A lysine sits on a loop just past a short helix, its positive charge at one edge of a site that continues across neighbouring strands. The site belongs to an MD-2-related lipid-recognition domain-containing protein from Oppiidae, and the binder designed against it was a nanobody. All structures and outcomes here came from computer prediction, and none was measured.

Target sequence, possibly one domain of the protein: MYRLMCLAVLVAFVSAKGLPYKDCAHHEVTDFEITGCTTNPCTLHKGSNITVTVEFVANQDSATAELDLIAKIGELELPIPAPDKNACHFMKCPLKKGETHKLVYPATIPAAAPTIEADVTAKLKGEHGDLVCGTVHGDIQD

Starting nanobody, numbered sequentially rather than by an antibody scheme: QVQLQESGGGLVQPGGSLRLSCAASGTPNALLFAGWYRQAPGKERELVASIIDGDRTAYAESVEGRFTISRDNVKNTLYLQMNSLKPEDTAMYYCRDFISNSWGQGTQVTVSS

Backbone model:
């Protein structure tokens, strides 16, 4: 119990810059930005082109990195199909434990997306488990 | 901030080639994280090619094997070599620097007989 709280405090010295988010891993992220977002909740517009930028310290050696997205609307959890789940297209792989890596993921908010609010959890999965995990409250508008 | 200027668009017959350029100014090492987008009339702007950290490339399925993105470190310039052009490639082409979220003004590519 107390050790998890102490680890959270220690990660604060390497603290993430940019957009606030809820960590669901072990605070690997050191910088997090989404185009057009300065706050959480974040309002995004249908048809817009965004870039998600994540700097993080790799917690493992991994030749691969896979992106998973899950939306939570109330109690309903739905996977979001990522246009490209292979994150090694958007950062240098392989990952080496202890080194800082930078993911730069360009994405488009579909024009056909519904107008909704959701908590979006993004995981980046390596060969040996989660590399990063973060949740942001998104608000999709026209 | 980063300022981007595209060039190299034009009219070309099906099967032809064009090379687009995107020159960056304002900061050194721009366009290390960048891409080319296109927008046809009445359609959404779509990413067709990306380069990450100056060397990792990815392509939309519709252009894979025909288009090549590259960057000249000395000239701070992003390129799109477009081969085997089809009428479906007709669009306004834009470069974007992902870090600064800067866009160029676009260059028109028209593929018709």
């Amino acid at each position: 119990m107390y050790r998890l709280m102490c680890l959270a405090v220690l990660v604060a010295f390497v603290s993430a810059k940019g957009l606030p988010y809820k960590d669901c891993a072990h605070h690997e992220v050191t910088d997090f930005e989404i185009t057009g977002c300065t706050t959480n909740p974040c309002t995004l517009h249908k048809g817009s082109n965004i870039t998600v930028t994540v700097e993080f310290v790799a917690n493992q050696d991994s030749a691969t990195a896979e992106l998973d997205l899950i939306a939570k609307i109330g109690e309903l959890e739905l996977p979001i199909p990522a246009p490209d789940k292979n994150a090694c297209h958007f950062m240098k792989c392989p990952l080496k434990k202890g080194e800082t890596h930078k993911l730069v993921y360009p994405a488009t908010i579909p024009a056909a997306a519904p107008t909704i609010e959701a908590d979006v959890t993004a995981k980046l999965k390596g060969e040996h488990g989660d590399l990063v995990c973060g949740t942001v409250h998104g608000d999709i508008q026209d | 901030q980063v300022q981007l200027q595209e060039s190299g668009g034009g009219l070309v017959q099906p099967g032809g080639s064009l090379r687009l350029s995107c020159a960056a100014s304002g900061t050194p090492n721009a366009l290390l994280f960048a891409g080319w987008y296109r927008q046809a009339p009445g359609k959404e702007r779509e990413l067709v090619a990306s380069i990450i950290d100056g060397d990792r490339t990815a392509y939309a399925e519709s252009v894979e094997g025909r288009f090549t993105i590259s960057r000249d470190n000395v000239k701070n310039t992003l390129y799109l070599q477009m081969n085997s052009l089809k009428p479906e490639d007709t669009a306004m082409y834009y470069c974007r620097d992902f870090i600064s979220n800067s866009w160029g003004q676009g260059t028109q590519v028209t593929v018709s007989s």

In the starting model, the nanobody's CDR2 loop met that lysine, Lys92, and the target's helical His89 and Phe90. CDR1 and CDR3 lay against the target's strands, around Thr51, Val104 and Pro106. Each candidate was made from the working design, the best one so far, and compared with it.

The first candidate changed aspartate 53 to serine in CDR2, where the aspartate had rested against the target's Lys92 and formed a salt bridge with it. The predicted outcome was a large loss of binding, and the edit was dropped. The nanobody could no longer be placed with confidence. Serine is short and uncharged, so the starting pose probably depended on an attraction that it could not supply.

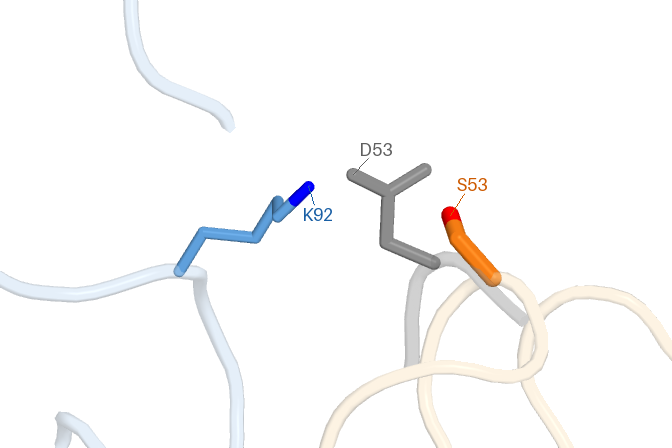
Aspartate 53 to serine beside the target's Lys92, with the old side chain in gray, the new one in orange and the target in blue. Only one of the repeated predictions is pictured each time, with dashes for its possible hydrogen bonds; the text counts only contacts that most of the models share.

Next came phenylalanine 33 to isoleucine in CDR1, where the ring had leaned on the target's Val104. Against the working design, this sharply lowered predicted affinity and was discarded. No reliable pose emerged. Both residues are hydrophobic, which suggested that the reach or flat shape of the ring mattered as well.

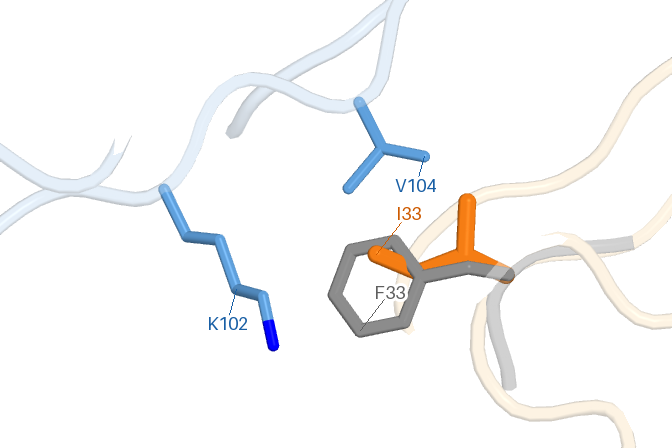
Phenylalanine 33 to isoleucine, overlaid on the earlier pose near the target's Lys102 and Val104.

In CDR3, a candidate changed asparagine 101 to tyrosine. The asparagine had touched the target's Thr35. With this edit, binding was expected to be far poorer, so asparagine stayed. The model gave no trustworthy arrangement to inspect, but a large ring may have been hard to fit where a compact amide had been.

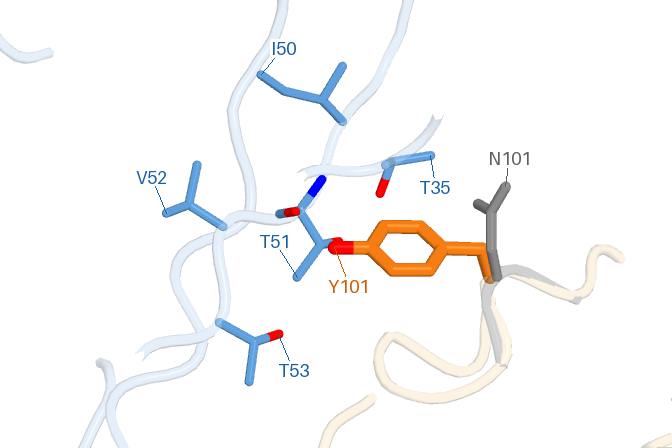
Asparagine 101 to tyrosine, overlaid on the earlier pose with the target's Thr35, Ile50, Thr51, Val52 and Thr53.

Isoleucine 52 to phenylalanine altered a CDR2 residue that had nestled against the target's Phe90 and Val104. The computed result was a large loss of binding, and the edit was set aside. The pose again became uncertain. A rigid ring may have crowded a hydrophobic space that suited the smaller, branched side chain.

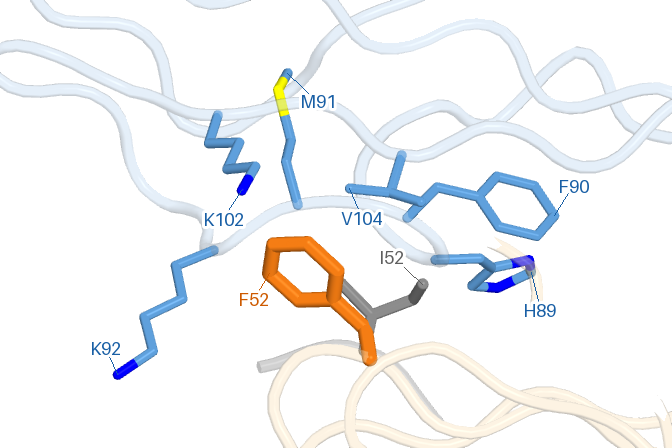
Isoleucine 52 to phenylalanine among the target's His89, Phe90, Met91, Lys92, Lys102 and Val104.

The next candidate combined leucine 32 to glutamine, alanine 58 to lysine and isoleucine 99 to leucine. Leu32 in CDR1 had made no lasting contact, Ala58 in CDR2 had touched the target's His89, and Ile99 in CDR3 had touched its Val104. Together the edits kept predicted affinity near baseline, and none was retained.

The new lysine lay against the target's Phe90 and formed a salt bridge with its Asp84. Leu99 still met Val104, and Gln32 stayed out of contact. Meanwhile the nanobody's Asp55 lost its salt bridge to Lys92, so one charge pair may simply have replaced another.

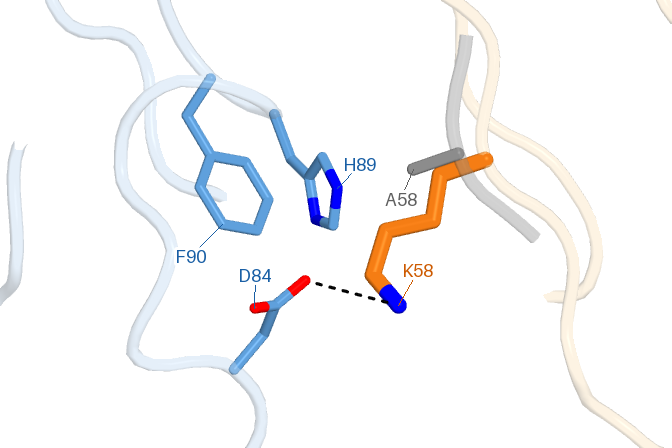
Alanine 58 to lysine with the target's Asp84, His89 and Phe90.

Phenylalanine 98 to aspartate replaced a CDR3 ring that had covered the target's Thr51, Val104 and Pro106. Binding was predicted to be better, and this became the working design.

Asp98 still touched Pro106, its backbone hydrogen-bonded to Thr51, and the whole nanobody shifted. Its Leu47 moved from the target's Pro106 to His89 and Phe90, and its Ser50 gained a hydrogen bond to the backbone of His89. Its Tyr37 left the target's Asn49, and its Ile52 left Val104. The benefit probably came from this new seating more than from the negative charge.

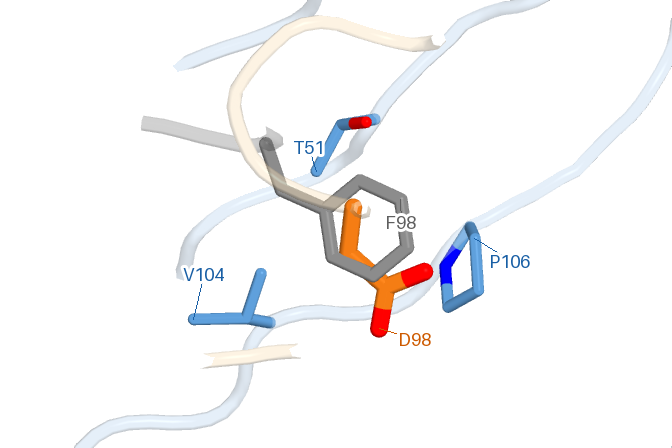
Phenylalanine 98 to aspartate beside the target's Thr51, Val104 and Pro106.

Back in CDR2, aspartate 55 to serine altered a residue that had formed a salt bridge with the target's Lys92. The modelled outcome was a large loss of binding, so the aspartate was kept. Serine only grazed the lysine, and the nanobody's Asn101 also lost a hydrogen bond to the target's Thr35. The charge pair had likely helped anchor the loop.

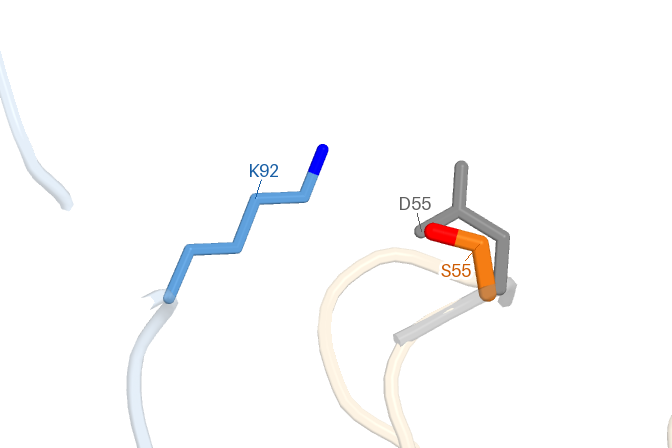
Aspartate 55 to serine beside the target's Lys92.

Its neighbour was edited next, arginine 56 to tyrosine. The arginine had lain along the target's Lys92 and hydrogen-bonded to the backbone of Cys93. Relative to the working design, the edit raised predicted affinity, and it was carried forward.

Tyrosine preserved both interactions and also pressed against Cys93. The backbone of the nanobody's Tyr59 gained a hydrogen bond to the target's His89, while its Ile52 lost touch with that histidine. Removing a positive charge from beside Lys92 plausibly eased repulsion.

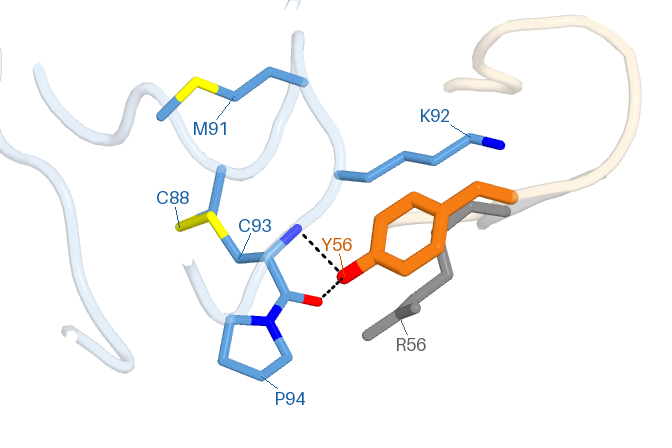
Arginine 56 to tyrosine with the target's Cys88, Met91, Lys92, Cys93 and Pro94.

A further CDR2 candidate joined tyrosine 56 to glutamine, alanine 58 to tryptophan and tyrosine 59 to asparagine. Tyr56 had held the target's Lys92 and Cys93, Ala58 had touched His89, and Tyr59 had bonded to His89 through its backbone. With these edits, binding was expected to be far better, and all three entered the working design.

Gln56, also neutral, kept the contact with Lys92 and the hydrogen bond to Cys93. Trp58 lay against His89, and Asn59 had no regular partner. The nanobody's Ile52 reached Lys92, while its Leu47 left Phe90. Hydrogen bonds in CDR3 rearranged too: Ile99 bonded to the target's Thr51, and Asn101 gave up Thr51 for the backbone of Ile50, which the nanobody's Arg96 released. A broad ring against the histidine may have helped, but no single edit could be credited.

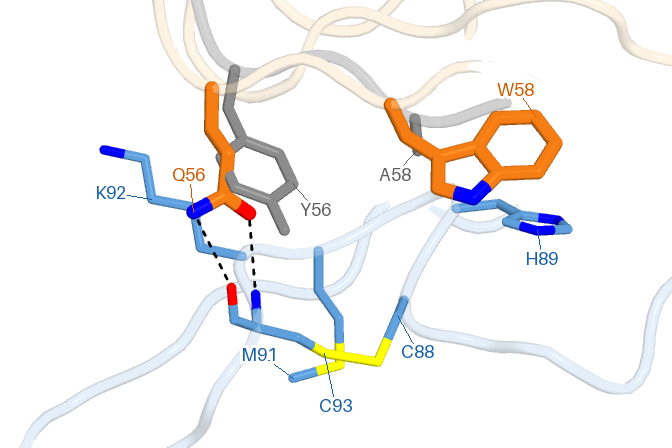
Tyrosine 56 to glutamine and alanine 58 to tryptophan with the target's Cys88, His89, Met91, Lys92 and Cys93.

The following candidate carried glycine 54 to aspartate, glutamine 56 to tyrosine and aspartate 98 to phenylalanine. Gly54 in CDR2 had no regular contact, Gln56 had met the target's Lys92 and Cys93, and Asp98 had met Thr51 and Pro106. The predicted outcome was no real change in binding, and the working design stood.

Asp54 stayed clear of the target. Tyr56 spread over Met91, Lys92 and Cys93 and bonded to the backbone of Cys88, while Phe98 added a contact with Phe90. The nanobody's Asp53 regained a salt bridge to Lys92. These additions brought no net benefit, possibly because the edits offset one another.

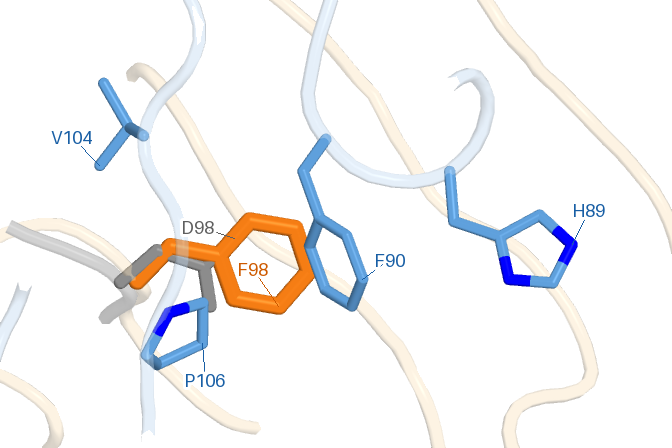
Aspartate 98 to phenylalanine with the target's His89, Phe90, Val104 and Pro106.

Tryptophan 58 to valine then replaced the ring lying against the target's His89. This greatly lowered predicted affinity and was not adopted. Valine still touched the histidine, but distant hydrogen bonds disappeared, from the nanobody's Ile99 to Thr51 and from its Asn101 to Asn49 and Ile50. Although earlier designs had managed with alanine, this arrangement seemed to need the large ring to keep CDR3 seated.

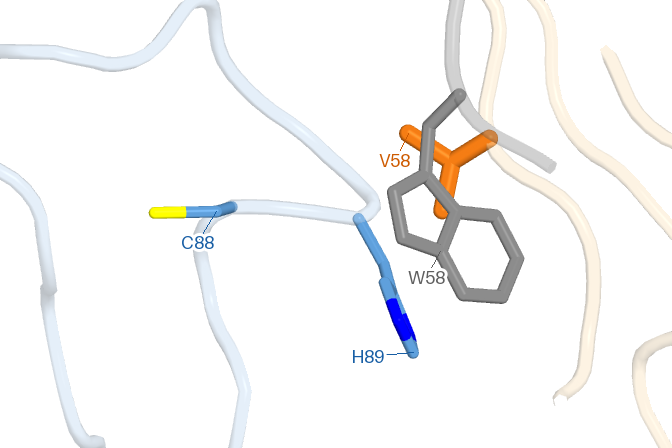
Tryptophan 58 to valine beside the target's Cys88 and His89.

Another candidate combined tryptophan 58 to isoleucine, aspartate 98 to tyrosine and asparagine 101 to aspartate. Trp58 had touched the target's His89, and Asp98 its Thr51 and Pro106. Asn101 had sat among Asn49, Ile50 and Pro106, bonding to Asn49 and to the backbones of Ile50 and Ala107. Binding was predicted to be far poorer, and the edits were dropped.

No dependable pose remained. Losing the tryptophan may have contributed, as may losing the asparagine's amide, which can donate hydrogen bonds that aspartate cannot. The effects could not be separated.

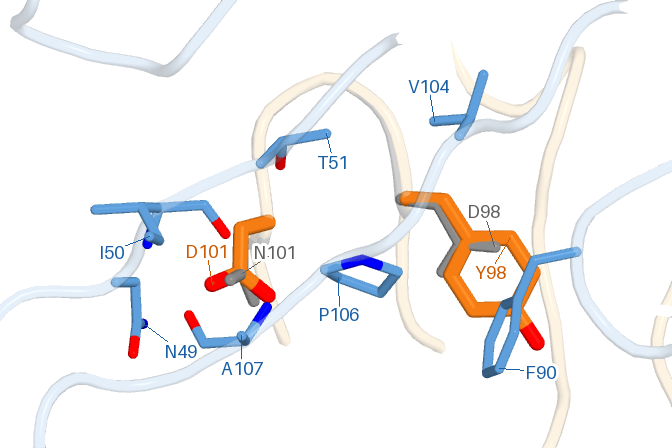
Aspartate 98 to tyrosine and asparagine 101 to aspartate, overlaid on the earlier pose with the target's Asn49, Ile50, Thr51, Phe90, Val104, Pro106 and Ala107.

Leucine 31 to glycine, tryptophan 58 to glutamate and aspartate 98 to phenylalanine came as a set. Leu31 in CDR1 had no lasting contact, Trp58 had met the target's His89, and Asp98 had met Thr51 and Pro106. The computed outcome was a large loss of binding, and the set was discarded.

Gly31 stayed out of contact, Glu58 still touched His89, and Phe98 added Phe90. These contacts did not explain the loss, though the valine result made the missing tryptophan a suspect.

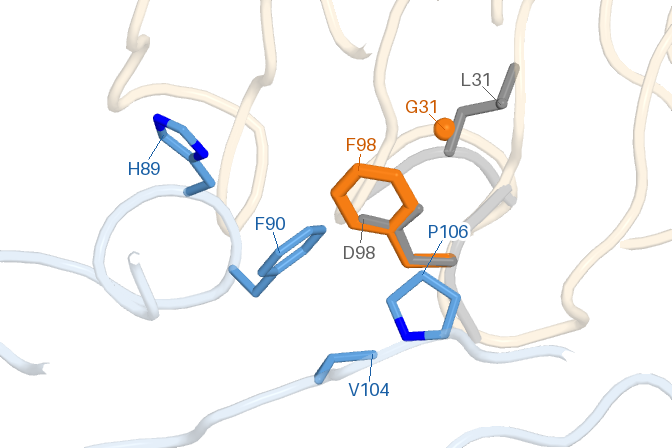
Aspartate 98 to phenylalanine and leucine 31 to glycine, shown with the target's His89, Phe90, Val104 and Pro106.

Aspartate 98 to phenylalanine was also tried alone, at the position touching the target's Thr51 and Pro106. It left predicted affinity about at baseline, so aspartate remained. The ring kept both contacts and added Phe90. A backbone hydrogen bond needs no particular side chain, which may be why either residue now served. The preceding loss therefore more likely involved the edits at 31 or 58.

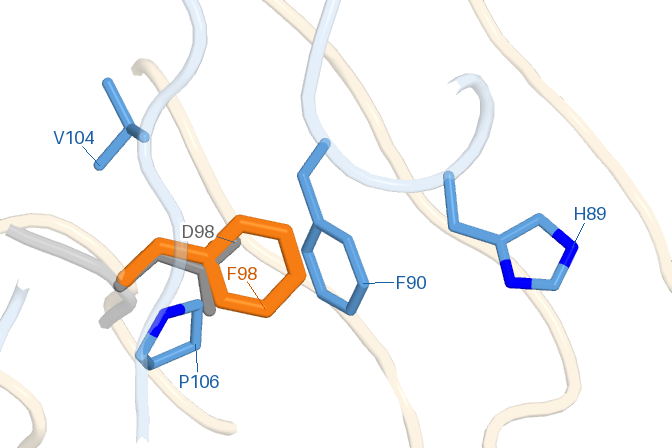
Aspartate 98 to phenylalanine as a single edit, with the target's His89, Phe90, Val104 and Pro106.

Glycine 54 to aspartate was likewise tried alone, at a CDR2 position with no regular target contact. Binding was expected to be far poorer, and glycine stayed. The aspartate found no partner either, so contacts offered no explanation. Glycine may have allowed a favorable loop shape, but the same edit had been tolerated alongside Tyr56 and Phe98, so any such need depended on context.

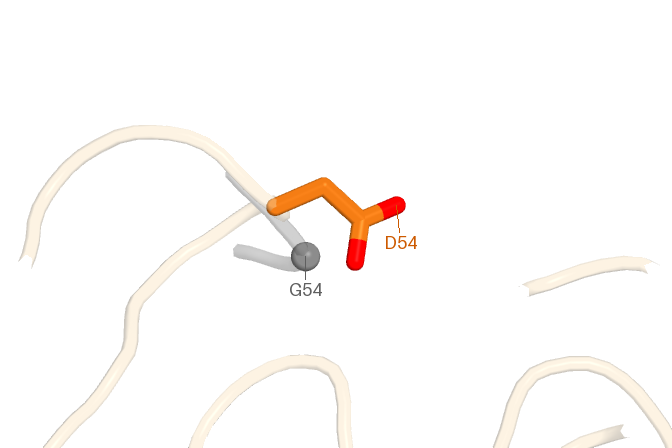
Glycine 54 to aspartate, with no target residue near enough to be drawn.

The best design overall carried phenylalanine 98 to aspartate, arginine 56 to glutamine, alanine 58 to tryptophan and tyrosine 59 to asparagine. It was predicted to bind far better than the start, with a confidently modelled interface.

Final nanobody: QVQLQESGGGLVQPGGSLRLSCAASGTPNALLFAGWYRQAPGKERELVASIIDGDQTWNAESVEGRFTISRDNVKNTLYLQMNSLKPEDTAMYYCRDDISNSWGQGTQVTVSS

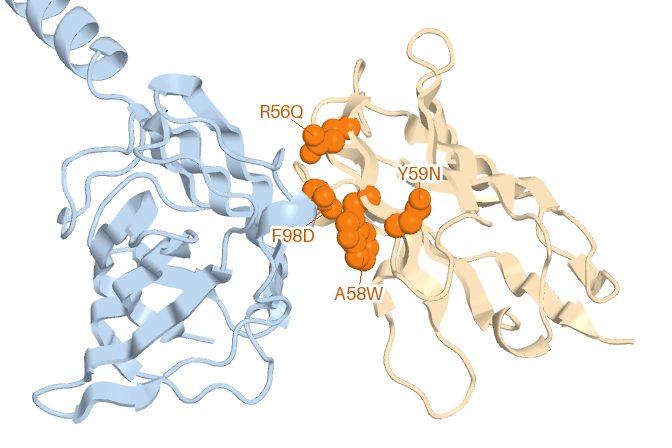
The final complex, with the target in pale blue, the nanobody in pale orange and the side chains that differ from the start as orange spheres.

Around the target's Lys92, the predictions favored a negative charge at nanobody position 55 and a neutral residue at 56 able to hydrogen-bond to the backbone of Cys93. Along the helix, they favored a broad tryptophan at 58 against His89 and a compact hydrophobic isoleucine at 52, supported by Leu47 and Ser50. On the strands, they favored an aromatic ring at 33 over Lys102 and Val104, backbone hydrogen bonds from 98 and 99 to Thr51, and an asparagine at 101 bonding to Ile50 and Ala107. Position 98 ultimately accepted either aspartate or phenylalanine.

The predictions argued against serine in place of either CDR2 aspartate, bulky rings at 52 or 101, isoleucine at 33, shrinking Trp58 once it was in place, and putting aspartate at 54 on its own.